# Editing a nanobody against a Sel1 repeat protein

The surface this nanobody covers is a largely helical patch on a Sel1 repeat-containing protein from Colwelliaceae, where tyrosines and aliphatic side chains lie among asparagine, glutamine and lysine. All structures and outcomes here are computed predictions, and none has been checked by experiment.

Target sequence: MNKLMSNFTLLMVLLATSFFSHSMSDKLMEIEDYNKELKAAIRLYKENNYDKALPQLELFAKRGDKMSQYIVGTMYLNGQGTPQDLAKSYAWLTVANEQKSKAWLLPLKMLEEKLPADYLKTLNVEGEKYVTLYGAKSQRLKCKNERELGSKQPIHRCKKIEVKNGHYFVDEHQTYNAMID

Starting nanobody: EVQLVESGGGLVQPGGSLRLSCAASGFSIGSGFPIGWVRRAPGKGEELVARIEAYDGDTSYADSVKGRFTISADISKNTAYLQMNSLRVEDTAVYYCARISYDPFRGELVPAYWGQGTLVTVSS

Residues are numbered sequentially along each chain, not by an antibody convention. Each design is made from, and compared with, the parent sequence, meaning the best one so far.

## 1. L109F

Leu109, in the binder's CDR3 loop, rests against target Met110. It is changed to phenylalanine, and the predicted outcome for binding is an improvement. Phe109 keeps that contact and reaches target Leu106, although binder Ser101 eases away from target Asn78. The larger ring probably covers this hydrophobic patch more fully. L109F is carried forward.

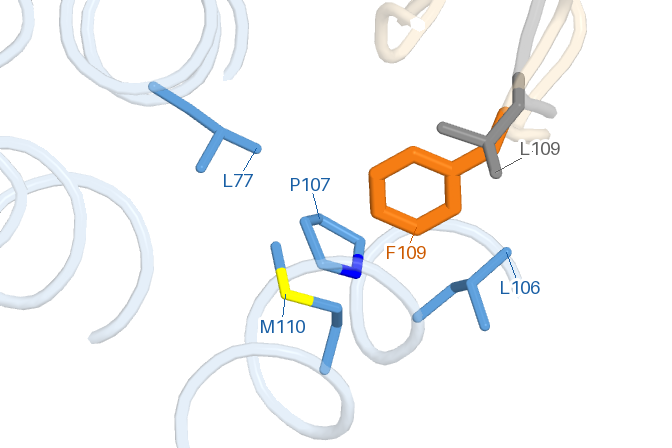
L109F beside target Leu106 and Met110, with the old side chain gray, the new one orange and target residues blue. Each close-up shows one of several predicted models, with close polar atoms joined by dashes; the text goes by what most predictions agree on, which may be fewer bonds.

## 2. Y102N

Binder Tyr102 lies against target Tyr70, Thr74, Leu106 and Pro107. It hydrogen-bonds to Tyr70 and the Ala103 backbone, and through its own backbone to Asn78. The Y102N mutant is expected to bind far less avidly than the parent sequence. No reliable binding arrangement emerges, plausibly because asparagine is too short and polar to replace the ring.

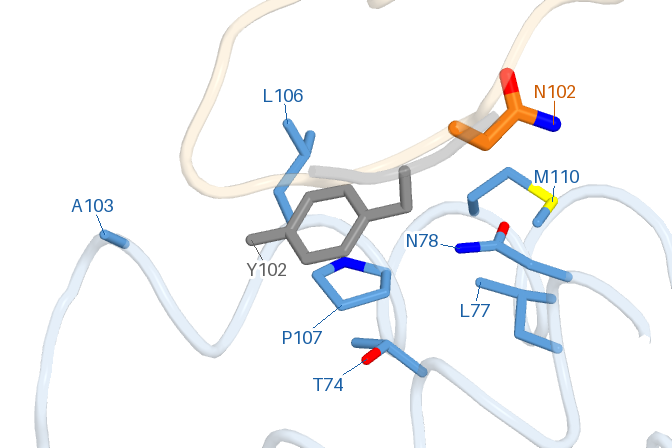
Y102N overlaid on the earlier pose, among target Thr74, Asn78, Ala103 and Pro107.

## 3. E53Q

Glu53, in the binder's CDR2, forms a salt bridge with target Lys114. For E53Q, the prediction is that binding holds roughly steady. The neutral glutamine only grazes the lysine, so the charge pair appears to contribute little. Glu53 stays.

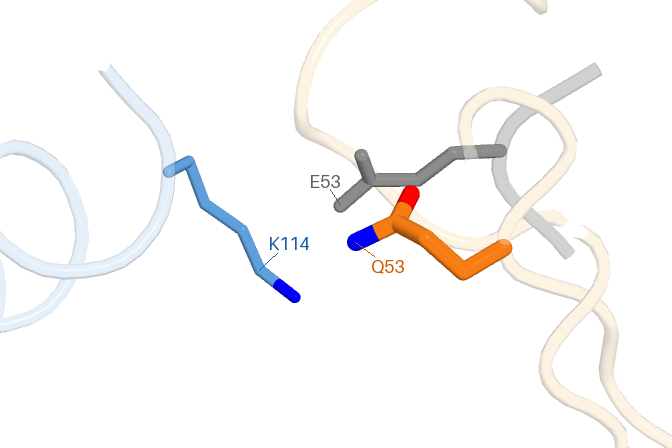
E53Q beside target Lys114.

## 4. R99M

Arg99, in the binder's CDR3, hydrogen-bonds to the backbone of target Asn78. The R99M variant shows greatly reduced binding in the prediction, and it cannot be placed on the target with confidence. Methionine's side chain cannot donate that hydrogen bond, which may help position the loop.

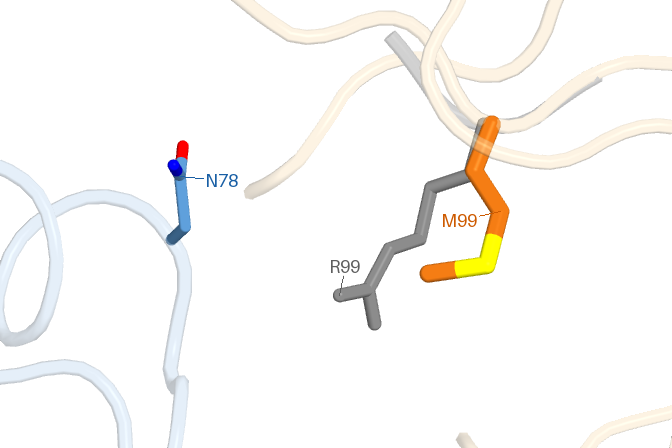
R99M superimposed on the earlier pose, near target Asn78.

## 5. G32E and F105W

Gly32, in the binder's CDR1, brushes target Gln84, while Phe105 in CDR3 leans on target Tyr45 and Lys46. After G32E and F105W, the computed affinity is much lower. Glu32 meets target Leu86, and Trp105 adds target Met67 and Ile71 to the old contacts. These gains do not explain the decline, and neither edit can be blamed alone.

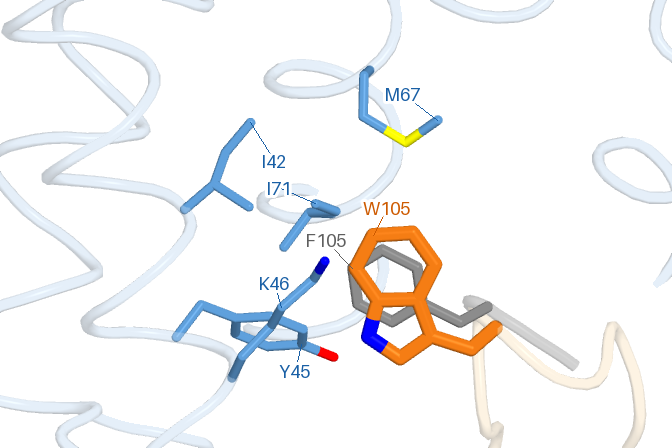
F105W among target Tyr45, Lys46, Met67 and Ile71.

## 6. Y102Q and F109T

Binder Tyr102 holds its network around target Tyr70, and binder Phe109 covers target Leu106 and Met110. When Y102Q and F109T are modeled together, the complex is severely destabilized, with no dependable geometry. Trading two rings for smaller polar groups probably strips away packing, though the two effects cannot be separated.

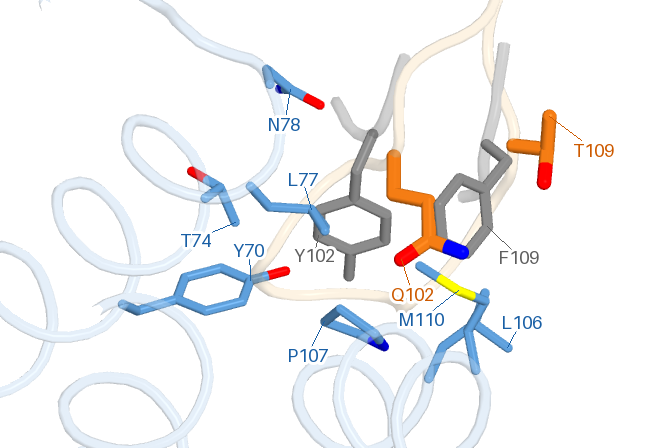
Y102Q and F109T overlaid on the earlier pose, near target Tyr70, Thr74, Leu106 and Met110.

## 7. F109Y

Binder Phe109, lying across target Leu106 and Met110, is changed to tyrosine. The predicted outcome is a decline in binding. Tyr109 retains Leu106 but loses Met110, suggesting that the added hydroxyl sits poorly on this nonpolar surface and displaces the ring.

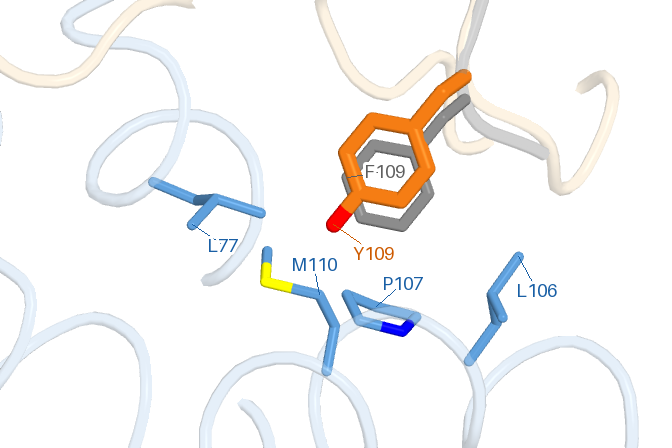
F109Y beside target Leu106, Pro107 and Met110.

## 8. F109N

This edit removes the binder's ring from target Leu106 and Met110 altogether. The F109N mutant is predicted to bind less avidly than the parent sequence. Asn109 scarcely reaches Met110, and a short amide is probably a poor match for hydrophobic neighbors. Phe109 is retained.

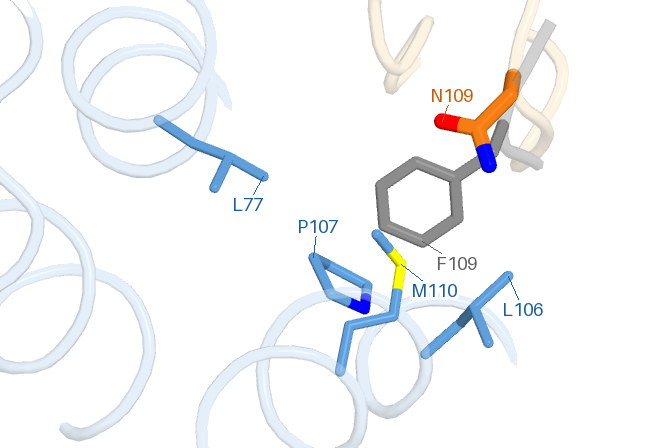
F109N beside target Leu106, Pro107 and Met110.

## 9. G32P

Binder Gly32 makes only glancing contact with target Gln84. With G32P, predicted binding is about the same. Pro32 meets target Met110 and Lys114, and binder Val2 and Phe27 gain target Gly79 and Gln84, respectively. However, binder Phe33 loses target Asn78, and binder Glu1 approaches the like charge of target Asp51. Gains and costs may cancel, and the edit is not kept.

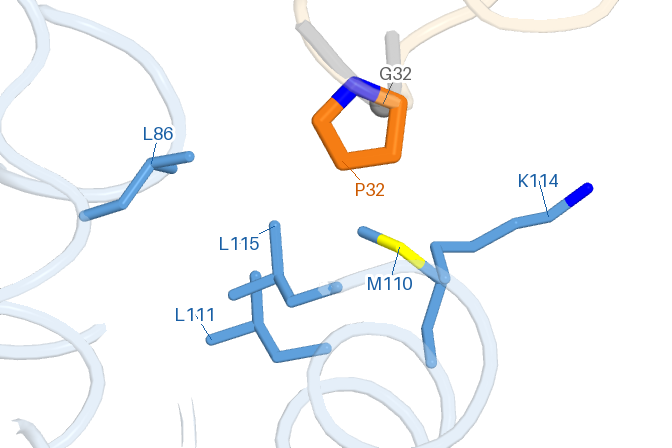
G32P near target Met110 and Lys114, with the old binder overlaid on the new pose.

## 10. D58S

Asp58, in the binder's CDR2, also forms a salt bridge with target Lys114. The D58S variant shows essentially unchanged binding in the model. Ser58 has no lasting target contact, while binder Phe33 picks up target Leu77. The bridge seems dispensable, perhaps because binder Glu53 can pair with the same lysine. Asp58 stays.

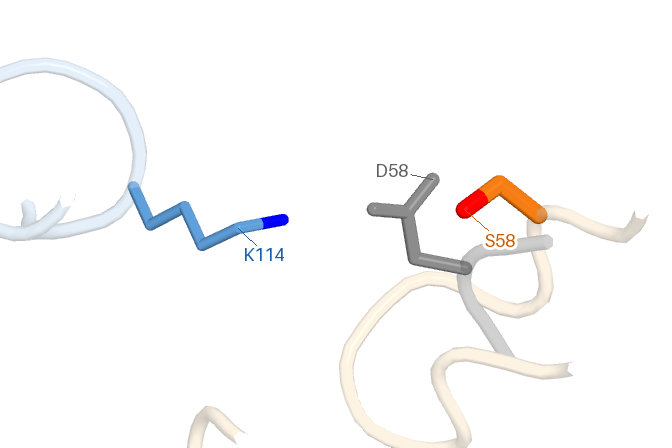
D58S beside target Lys114.

## 11. R99K and P104Y

Binder Arg99 bonds to the target's Asn78 backbone. Binder Pro104 nestles against target Tyr45, Tyr70 and Thr74, its backbone hydrogen-bonded to Tyr70. After R99K and P104Y, the expected affinity is far lower, and no trustworthy complex is found. Lysine may miss the arginine's bond, or tyrosine may crowd the proline's site, but the pairing leaves the cause open.

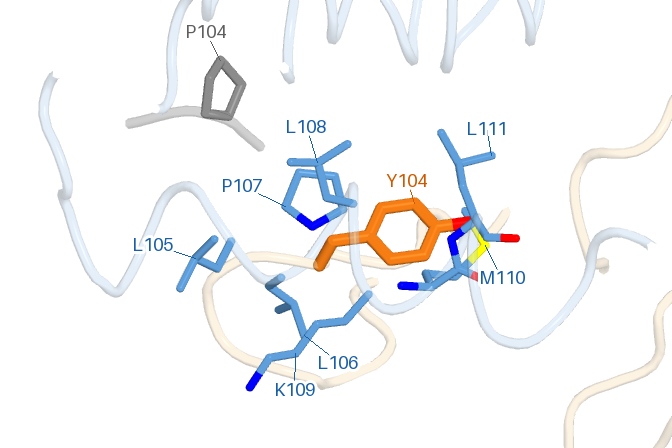
P104Y superimposed on the earlier pose, with target residues Leu105 through Leu111.

## 12. G32I and S101I

Binder Gly32 and Ser101 only skim target Gln84 and Asn78, respectively. When G32I and S101I are modeled, the complex is stabilized. Ile32 contacts target Met110, Lys114 and Leu115, Ile101 settles against Asn78, and binder Phe33 gains target Leu77. The added nonpolar bulk likely fills gaps, although neither edit can take individual credit. Both enter the parent sequence.

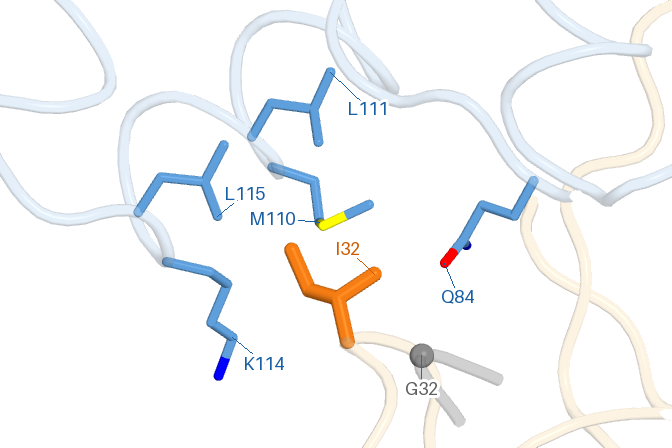
G32I among target Gln84, Met110, Lys114 and Leu115.

## 13. F33L

Phe33, in the binder's CDR1, now touches target Leu77 and Met110. It is changed to leucine, and the predicted result is better binding. Leu33 keeps only Leu77, while binder Ile32 gains target Leu86. The smaller side chain may give its neighbor room to settle. F33L is carried forward.

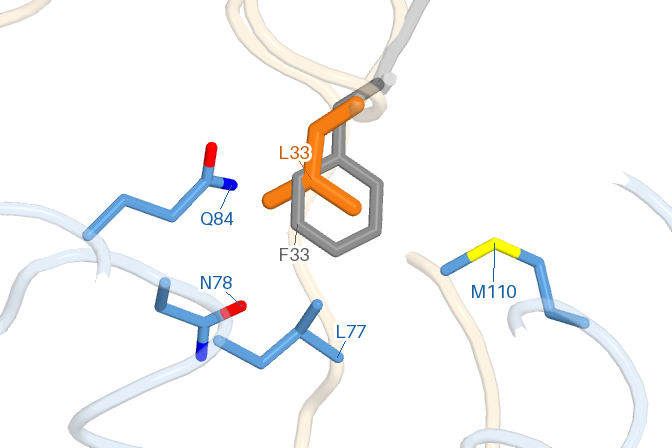
F33L near target Leu77, Asn78 and Met110.

## 14. S31D

Ser31, in the binder's CDR1, lies just within reach of target Gln84. The D31-bearing mutant is expected to bind more avidly than the parent sequence. Asp31 rests against Gln84, and binder Ile32 leaves target Lys114 and Leu115 to contact Gln84 too, adding a backbone hydrogen bond. The benefit probably comes from reseating the loop on this glutamine. S31D is kept.

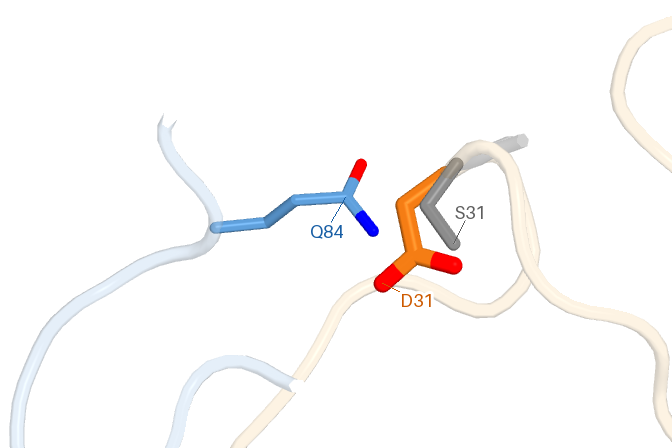
S31D beside target Gln84.

## 15. D58N

Binder Asp58 still pairs with target Lys114. For D58N, computed binding holds about steady. The uncharged Asn58 makes no persistent target contact, which, as with serine, suggests that this salt bridge adds little. The parent sequence is unchanged.

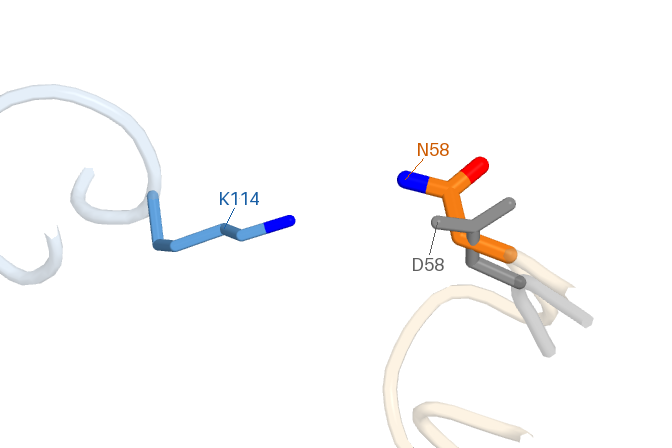
D58N beside target Lys114.

## 16. Y55M

Tyr55, in the binder's CDR2, lightly touches target Lys114. The Y55M variant shows much the same predicted binding. Met55 is equally peripheral. Binder Asp56 gains a salt bridge to Lys114, and binder Ile32 trades its packing and hydrogen bond at target Gln84 for contact with that lysine. These shifts may offset each other, and Tyr55 stays.

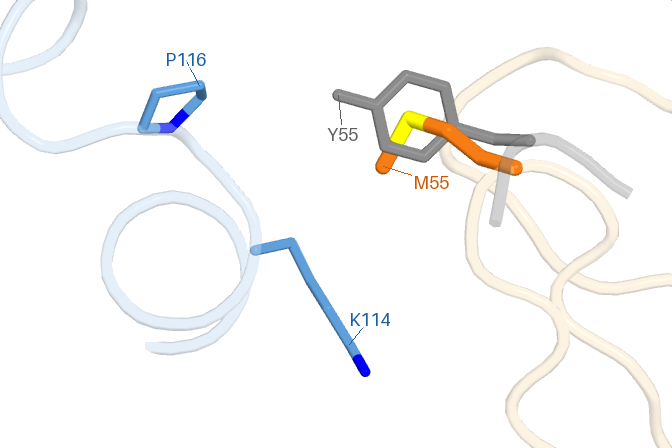
Y55M near target Lys114 and Pro116.

## What the target wants from a binder

The best overall is design 14, which carries S31D, G32I, F33L, S101I and L109F. It is predicted to bind far better than the start, with a confidently modeled interface.

Final sequence: EVQLVESGGGLVQPGGSLRLSCAASGFSIGDILPIGWVRRAPGKGEELVARIEAYDGDTSYADSVKGRFTISADISKNTAYLQMNSLRVEDTAVYYCARIIYDPFRGEFVPAYWGQGTLVTVSS

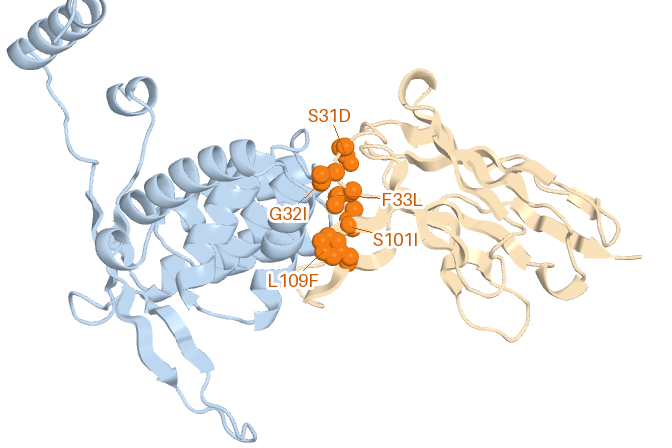
The final complex, with the target pale blue, the binder pale orange and side chains that differ from the start as orange spheres.

The predictions favor an interface built on the binder's CDR3. Tyr102 supplies a ring and hydrogen bonds around target Tyr70, Arg99 bonds to the target's Asn78 backbone, and Phe109 lays a nonpolar ring across target Leu106, Pro107 and Met110. Binder Pro104 and Phe105 cover the area around target Tyr45 and are prudent to keep, although their larger replacements fare badly only in paired edits and are never tested alone.

In the binder's CDR1, the predictions prefer Asp31 beside target Gln84 and leucine over phenylalanine at position 33, against target Leu77. They also favor Ile32 together with Ile101 in CDR3. The CDR2 salt bridges to target Lys114 appear individually expendable. The edits to avoid are those that put small polar residues in place of the rings at binder positions 102 and 109, add a hydroxyl to Phe109, or remove the hydrogen-bonding group of Arg99.